# Mutating a minibinder against an archaeal dephospho-CoA kinase

The target was dephospho-CoA kinase from a Candidatus Lokiarchaeota archaeon, possibly a single domain of it: MIMKTIWGIVGMPGSGKSQAISYAKDFAPVVVMGDVIREETISRGLDITPENLGKISQELRKIEGKAAIASRCVKKIISLPENIIIVDGIRSMFEVDEFRKQFRIIIIAIHTSDNIRHARLQSRNRADDSINLQTILERDNRELGFGLREVIENADYVINNNGTFQELESQCRKLFQQLAYSKITKE

The starting design was a 64-residue minibinder: MSFFENPGNYTYEEFLKWFSKILKEYRYLEKKNGKIDEELYDDLWDTFEEYITYFEGKDYSLDR

The predicted pose of the binder on its target:
């Protein structure tokens, strides 16, 4: 039996994480951790709203523990035929440790300097916007107790996205190609 | 938006109601502009999940 490998792709808002995942889809299927909560919400006949998602998330973690979402992702991943699975939405080392119980996990951080990341987030705000969406997306000063920074600090690979998206694509595809090749030759 | 600058000043329910307003504003802009900004949408939901985790981490009695 070949042990599955997880590619955990992480990054702060504005880092280009979503773009990196779009490139990674050429190599493996994606499991989105937030979909666990959405699927449970739907199964209970509830609409997908922040209120319902928040209540379901809170209930799952209260009843099943801090790793409830990761544990459900593990079951979904086991059911897939592929040997490499991309996971989107990892937010803590607690979740990484849960995946590590069953799989090999490689954390790939997409890093953009704070100045560039904030500029990218500001360029997406509209002048006619009645709500300043930039402050919604800036999490640097609000990550008290949040685990995402710890996951990024412990990444196995870092891709710096301080240039163009063409440069990001090239770096991502080179790394993913190397990781996919290493999986085949070592297993 | 004071929630994301000072989350400790607000309840989980207040955050969820506030985020519902933000999501409605995003959908309004999406319709007004006739284009989907999928990266902004993904970043909004990533931010939502991060703050869910923050609020759940404040309740240490669930884990200790």
């Amino acid at each position: 039996m070949i042990m599955k490998t997880i590619w955990g792709i992480v990054g702060m808002p504005g880092s280009g994480k979503s773009q990196a995942i779009s490139y990674a889809k050429d190599f493996a299927p994606v499991v989105v951790m937030g979909d666990v909560i959405r699927e449970e919400t739907i199964s209970r006949g509830l609409d997908i709203t922040p209120e319902n998602l928040g209540k379901i998330s809170q209930e799952l973690r209260k009843i099943e523990g801090k790793a409830a979402i990761a544990s459900r992702c593990v079951k979904k991943i086991i059911s897939l035929p592929e040997n490499i699975i991309i996971v989107d939405g990892i937010r803590s080392m607690f979740e990484v440790d849960e995946f590590r119980k069953q799989f090999r996990i490689i954390i790939i951080a997409i890093h953009t300097s704070d100045n560039i990341r904030h500029a990218r987030l500001q360029s997406r705000n509209r002048a006619d916007d009645s709500i300043n969406l930039q402050t919604i997306l800036e999490r640097d000063n609000r990550e008290l107790g949040f685990g995402l920074r710890e996951v990024i600090e412990n990444a196995d690979y870092v891709i710096n996205n301080n240039g163009t998206f063409q440069e990001l694509e090239s770096q991502c595809r080179k790394l993913f190609q190397q990781l996919a090749y290493s999986k085949i030759t070592k297993e | 938006m004071s929630f994301f600058e000072n989350p400790g000043n607000y309840t989980y329910e207040e955050f969820l109601k506030w985020f519902s307003k933000i999501l409605k504003e995003y959908r309004y802009l999406e319709k007004k502009n006739g284009k989907i900004d999928e990266e902004l949408y993904d970043d909004l939901w990533d931010t939502f999940e991060e703050y869910i985790t923050y609020f759940e981490g404040k309740d240490y009695s669930l884990d200790r």

The binder met the target mainly through two helices. The first lay against target P50, E51 and G54 and against I131 and I136. The second also reached P50 and L53, met the hydrophobic L137, L144 and L148, and paired acidic side chains with target K17, R61, R91 and R124.

No binding was measured for this account, and every structure and effect in it is a prediction. Each mutant was built from, and compared with, the best design so far, called the incumbent.

## F48D and Y54E

F48D with Y54E was predicted to impair binding severely. In the binder's second helix, F48 had rested against target P50 and L53, and Y54 against target L144. The mutant could not be placed reliably. Exchanging aromatic rings for carboxylates probably left charges facing nonpolar surfaces, though the cost cannot be divided between the mutations.

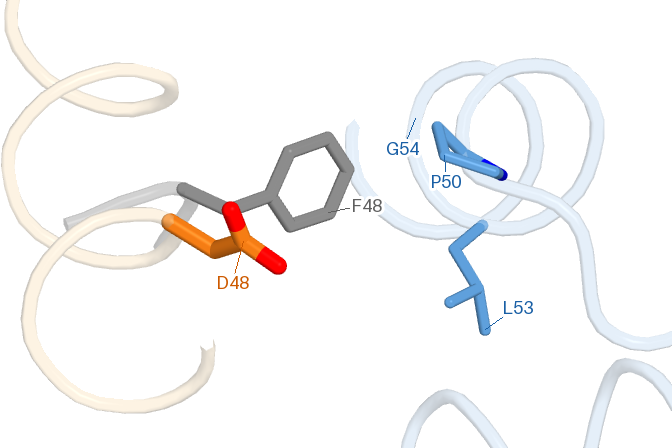
F48D near target P50, L53 and G54, with the mutant overlaid on the earlier pose; in the close-ups, old side chains are gray, new ones orange and target residues blue. Only one of the repeated predictions is pictured each time, with dashes for its possible hydrogen bonds; the discussion ignores those that don't recur across predictions.

## T53D and Y60E

Together, T53D and Y60E were predicted to boost binding. In the second helix, the hydrogen bond from binder T53 to target R91 became a salt bridge, although the aspartate also sat near the like charge of target E95. Loop position 60 had no lasting contact in either form. Elsewhere, binder E56 and L62 settled against target Q58, and the E56 backbone bonded to target R61. The salt bridge is a plausible, unproven source of the gain. Both mutations entered the incumbent.

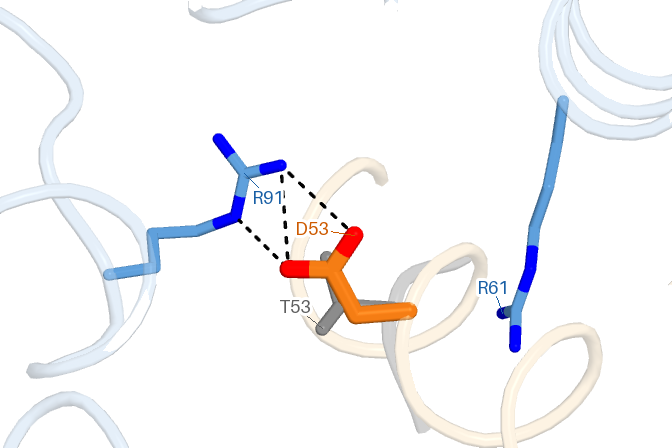
T53D with target R61 and R91.

## E5K and L23R

Combining E5K with L23R was predicted to diminish binding sharply. Binder E5, in a loop, had made no regular contact, whereas L23 in the first helix had touched target P50. No dependable pose emerged. The arginine is the likelier cause, since it put a long, charged side chain at a hydrophobic contact.

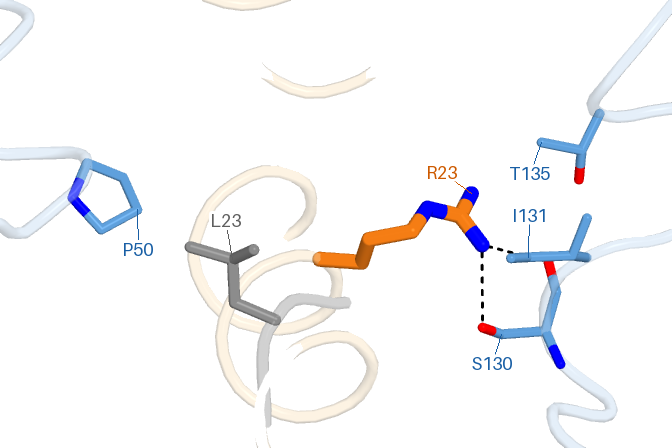
L23R with target P50, S130, I131 and T135.

## L16K and F19Y

The mutant carrying L16K and F19Y was predicted to impair binding greatly. From the first helix, binder L16 had covered target P50, E51 and G54, and F19 had also met P50. The binder took up a different pose, in which neither replacement held a contact. An added charge and hydroxyl may have suited this small, largely nonpolar patch poorly.

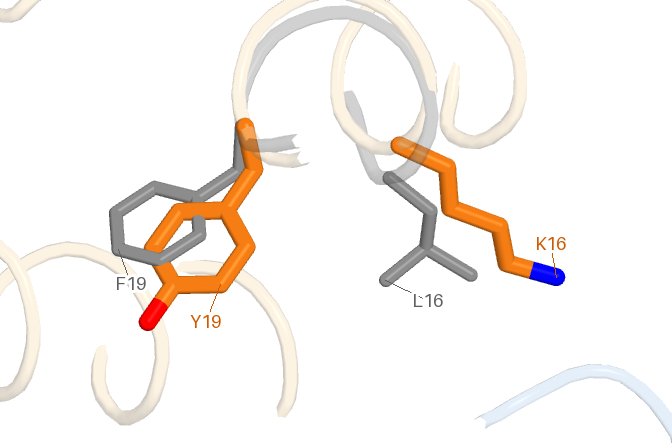
L16K and F19Y, with the old binder overlaid on the new pose and no target residue near enough to draw.

## E39V and D43E

E39V and D43E were predicted to diminish binding by a wide margin. Both original residues, in the second helix, had formed salt bridges with target R124. Binder E39 also bonded to the backbone of target G16, while D43 bonded to that of G14 and touched P13. The mutant's placement was uncertain. Valine cannot make these polar side-chain interactions, and glutamate may have been too long for the geometry that aspartate satisfied.

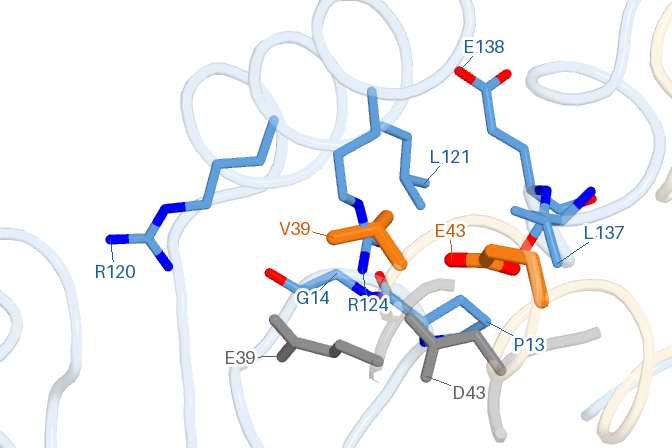
E39V and D43E, overlaid on the earlier pose, with target residues including P13, G14 and R124.

## E5K and E49Y

E5K paired with E49Y was predicted to improve binding. Binder position 5 still had no persistent contact. In the second helix, E49 had formed salt bridges with target R38 and R91; the tyrosine gave these up, but stayed against R91 and reached target G34 and I37. The backbone bond from binder E56 to target R61 disappeared. The ring's broader nonpolar contact may have outweighed these losses. Both mutations were kept, and the tolerance of K5 strengthened the earlier suspicion of L23R.

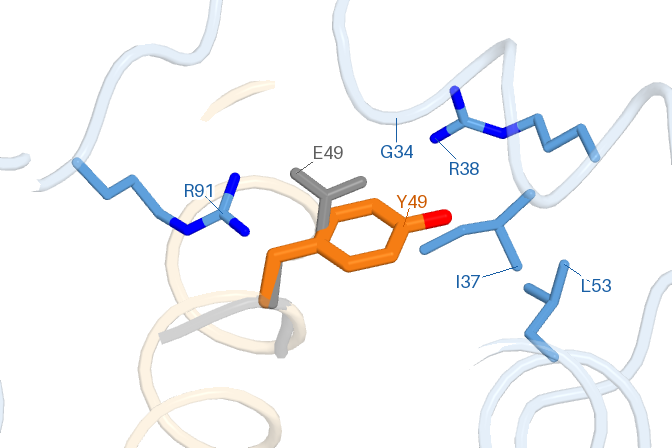
E49Y among target G34, I37, R38, L53 and R91.

## L29I and N33Q

L29I and N33Q were predicted to leave binding essentially unchanged. In the first helix, binder L29 had only grazed target R124, S130 and L133, and isoleucine leaned on I131 instead. N33 had no consistent partner, and glutamine merely brushed target R126. These conservative changes appeared to rearrange peripheral contacts, and the incumbent stayed.

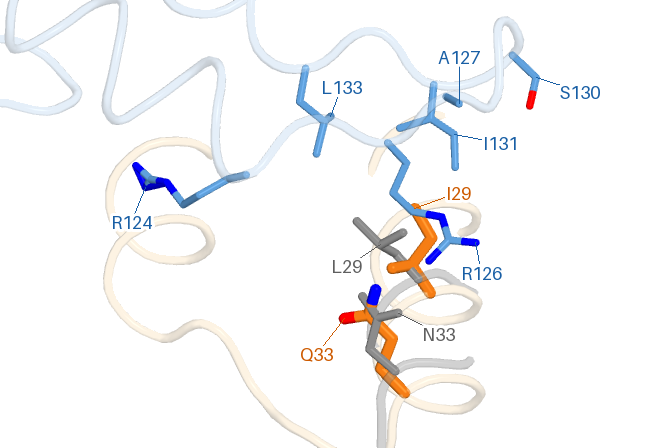
L29I and N33Q with target residues including R124, R126, I131 and L133.

## D37N and I52H

Introducing D37N and I52H was predicted to impair binding heavily. Binder loop position 37 skimmed target R124 before and after. In the second helix, I52 had lightly touched target G54 and S57, whereas histidine pressed against both and Q58, and hydrogen-bonded to S57. Binder K5 gained a backbone bond to target N141, and E50 a contact with target G145. However, binder Y12 and L16 lost their hold on target G54, including the Y12 hydrogen bond. The ring may have crowded the first helix away, although losing the D37 charge could also have mattered.

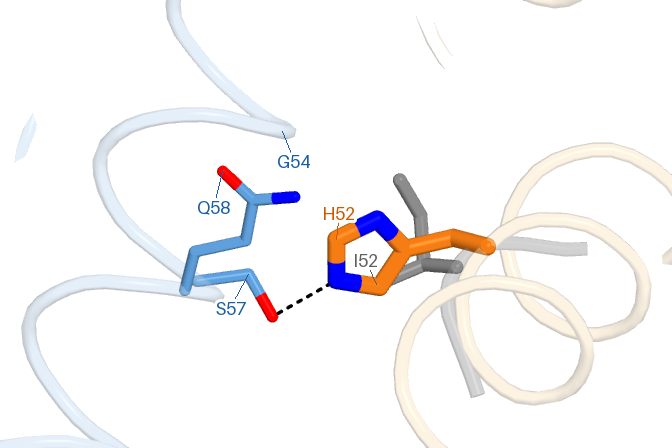
I52H beside target G54, S57 and Q58.

## E13Q and E50T

A steep fall was the modelled result of E13Q with E50T, which were predicted to diminish binding. Binder E13, in the first helix, had no stable partner. E50, in the second, had lain against target R91, R139, L144 and L148 and formed a salt bridge with R139. The mutant lacked a trustworthy pose, possibly because threonine offered neither the reach nor the charge of glutamate.

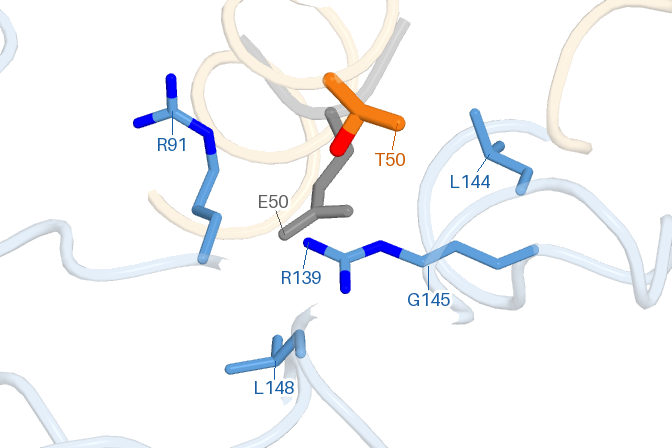
E50T, overlaid on the earlier pose, with target R91, R139, L144, G145 and L148.

## K32E and I52Y

K32E and I52Y were predicted to impair binding drastically. Binder K32, in the first helix, had formed a salt bridge with target D129, which charge reversal would turn into repulsion. Tyrosine at 52 again brought a ring to the slight contact with target G54 and S57. No convincing complex was obtained, and either change could explain this.

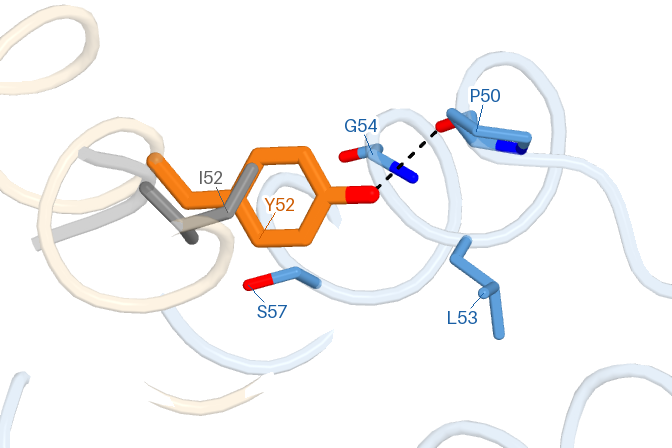
I52Y with target P50, L53, G54 and S57.

## L40F and E50L

L40F together with E50L was predicted to diminish binding severely. Binder L40, in the second helix, had rested against target R124. Leucine at 50 might have suited target L144 and L148, but could not preserve the salt bridge to target R139. The binding mode was unresolved. As with E50T, loss of the carboxylate is a reasonable suspect, though neither substitution was tested alone.

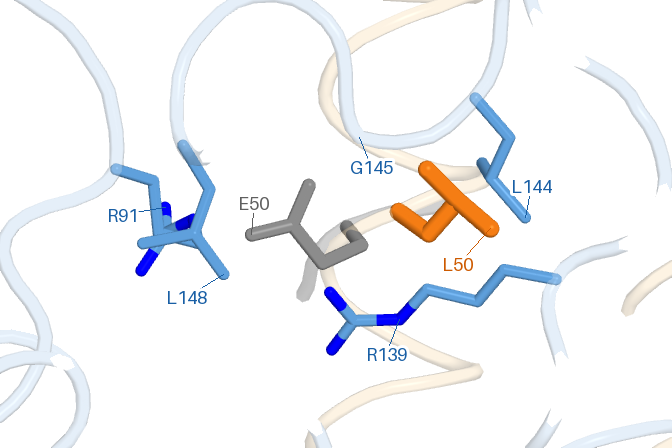
E50L, overlaid on the earlier pose, near target R91, R139, L144, G145 and L148.

## P7H and L23F

P7H and L23F were predicted to impair binding. The binder's loop proline had touched target N141, a contact that histidine did not keep. F23 still met target P50, and binder W45 joined it there while L40 gained target L137. Meanwhile, binder L16 left P50 and E50 left target R91. The larger ring may have disturbed the packing around P50, or the loop may have needed proline's rigidity.

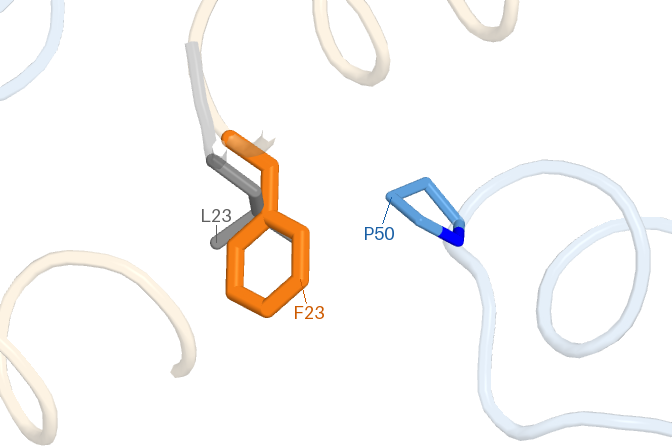
L23F against target P50.

## E56D and S61G

The pair E56D and S61G was predicted to diminish binding strongly. Binder E56, in the second helix, had stretched along target S57, Q58 and R61, hydrogen-bonding to S57 and the Q58 backbone. Binder S61, in a loop, had no regular contact. The mutant had no well-defined placement. Aspartate may have been too short to cover that surface, and glycine may have loosened the loop.

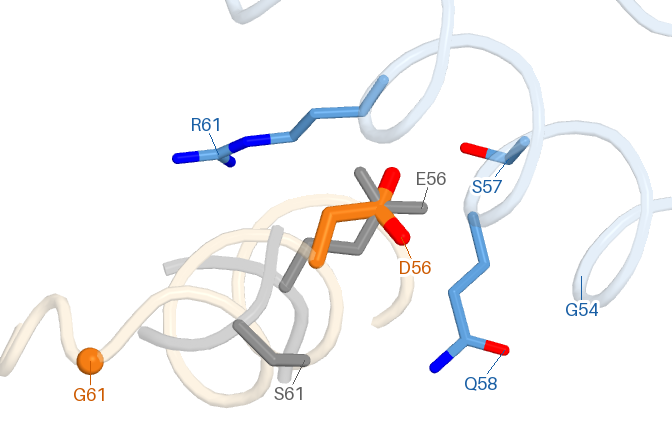
E56D and S61G, overlaid on the earlier pose, with target G54, S57, Q58 and R61.

## G8E and E56L

With G8E and E56L, the mutant was predicted to boost binding. Binder loop position 8, previously unengaged, gained a salt bridge to target R142. L56 lost the glutamate's hydrogen bonds but still lay along target S57, Q58 and R61, suggesting that covering this surface mattered more than charge. Binder F4 and Y51 also gained contact with target R139. The share due to each mutation is unknown, and both passed into the incumbent.

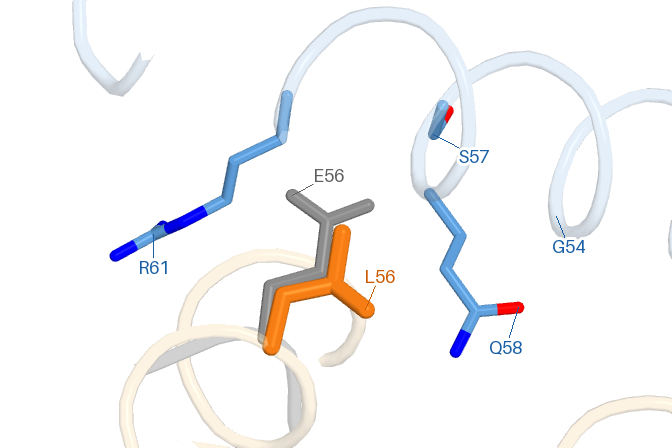
E56L along target G54, S57, Q58 and R61.

## N33Q and L40F

N33Q with L40F was predicted to have no appreciable effect on binding. Binder position 33 remained unengaged, and F40 met the same target residues as leucine, R124 and L133. The incumbent was retained. This tolerance of phenylalanine pointed to E50L as the costly part of the earlier pairing, although the background had since changed.

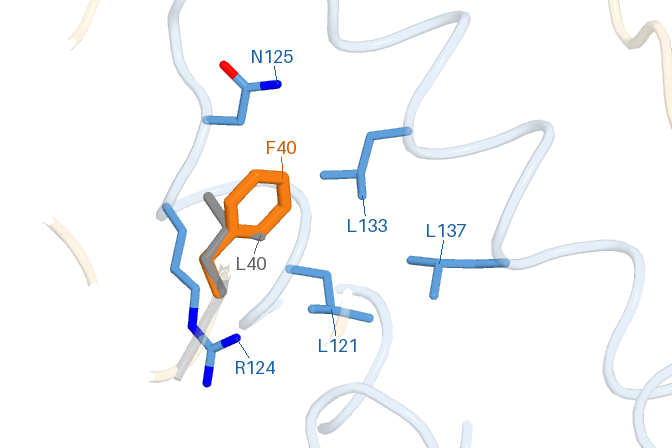
L40F with target L121, R124, N125, L133 and L137.

## L29E and D46Y

L29E and D46Y were predicted to impair binding substantially. Binder L29 had been touching target D129, whereas glutamate only brushed target A127, perhaps repelled by the aspartate. In the second helix, D46 had formed a salt bridge with target K17 despite the nearby target D88. Tyrosine instead met target G89, R91 and L148 and bonded to the I90 backbone. These new contacts apparently did not make up for what the two mutations removed.

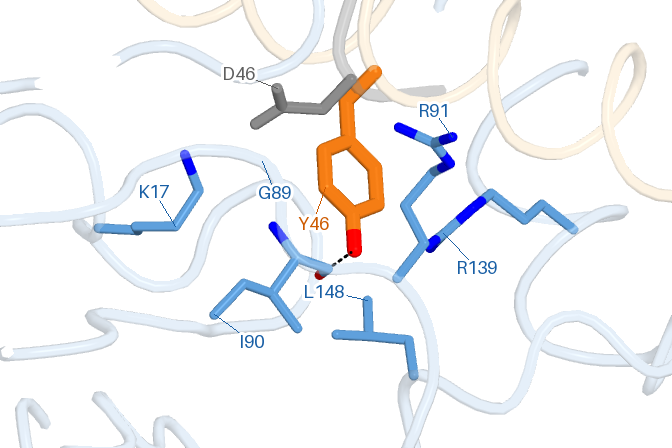
D46Y with target K17, G89, I90, R91, R139 and L148.

## L29F and L56V

The combination of L29F and L56V was predicted to diminish binding. Binder position 29 moved from target D129 to R126, and the shorter V56 kept target Q58 and R61 but lost S57. Binder F19 and T47 also parted from target I136, and L44 from target L133. Insufficient reach at 56 would agree with the aspartate result, but a shift caused by F29 is also possible. Neither mutation was adopted.

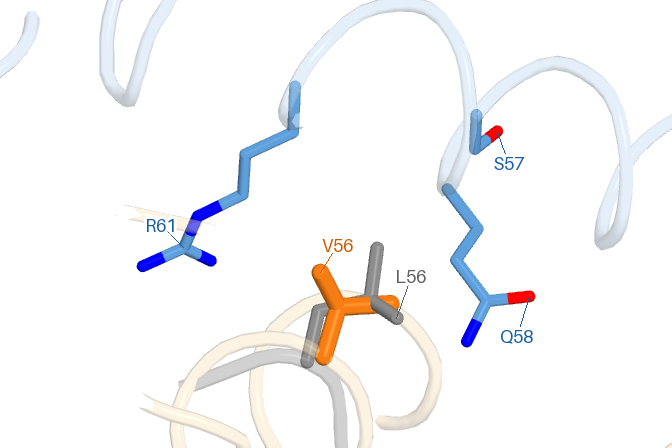
L56V with target S57, Q58 and R61.

## The resulting design

The best design overall was the one obtained with G8E and E56L: MSFFKNPENYTYEEFLKWFSKILKEYRYLEKKNGKIDEELYDDLWDTFYEYIDYFLGKDESLDR

It carried E5K, G8E, E49Y, T53D, E56L and Y60E. Relative to the start, these were together predicted to improve binding greatly, and the interface was modelled with confidence.

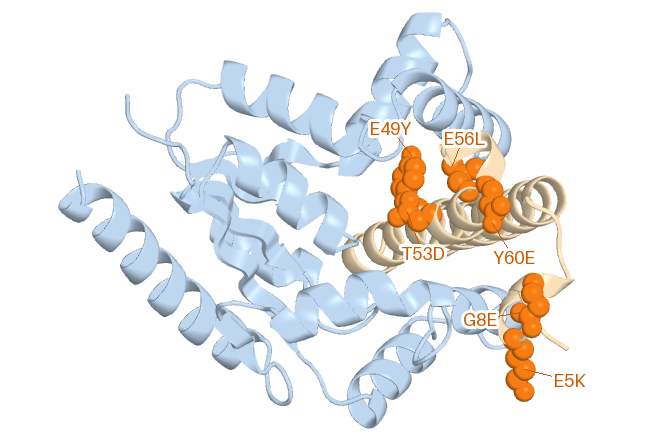
The whole final complex, with the target pale blue, the binder pale orange and side chains that differ from the start as orange spheres.

## What the target wants from a binder

The predictions favor nonpolar coverage of the target surface from P50 to G54, supplied by binder L16, F19, L23, W45 and F48, with Y12 bonding to the G54 backbone. Binder F4, W18, I22, L44, Y51 and Y54 covered a second surface spanning target L133, I136 and L144. Tyrosine at binder 49 suited target G34, I37 and R91, and leucine at 56 had the length to span target S57, Q58 and R61.

They also favor acids facing the target's basic residues: binder E39 and D43 at R124, D46 at K17, D53 at R91 and E8 at R142. Binder E50 appears worth keeping, although its final contact was with target R91 and no longer included the R139 salt bridge.

The changes to avoid, all inferred from paired mutations, are charges at hydrophobic binder positions 16, 23, 48 and 54, rings at 52, shorter side chains at 56, acids facing target D129, and alterations to the carboxylates at 39, 43, 46 and 50. Conservative changes at 29 and 33 and phenylalanine at 40 were tolerated without predicted benefit.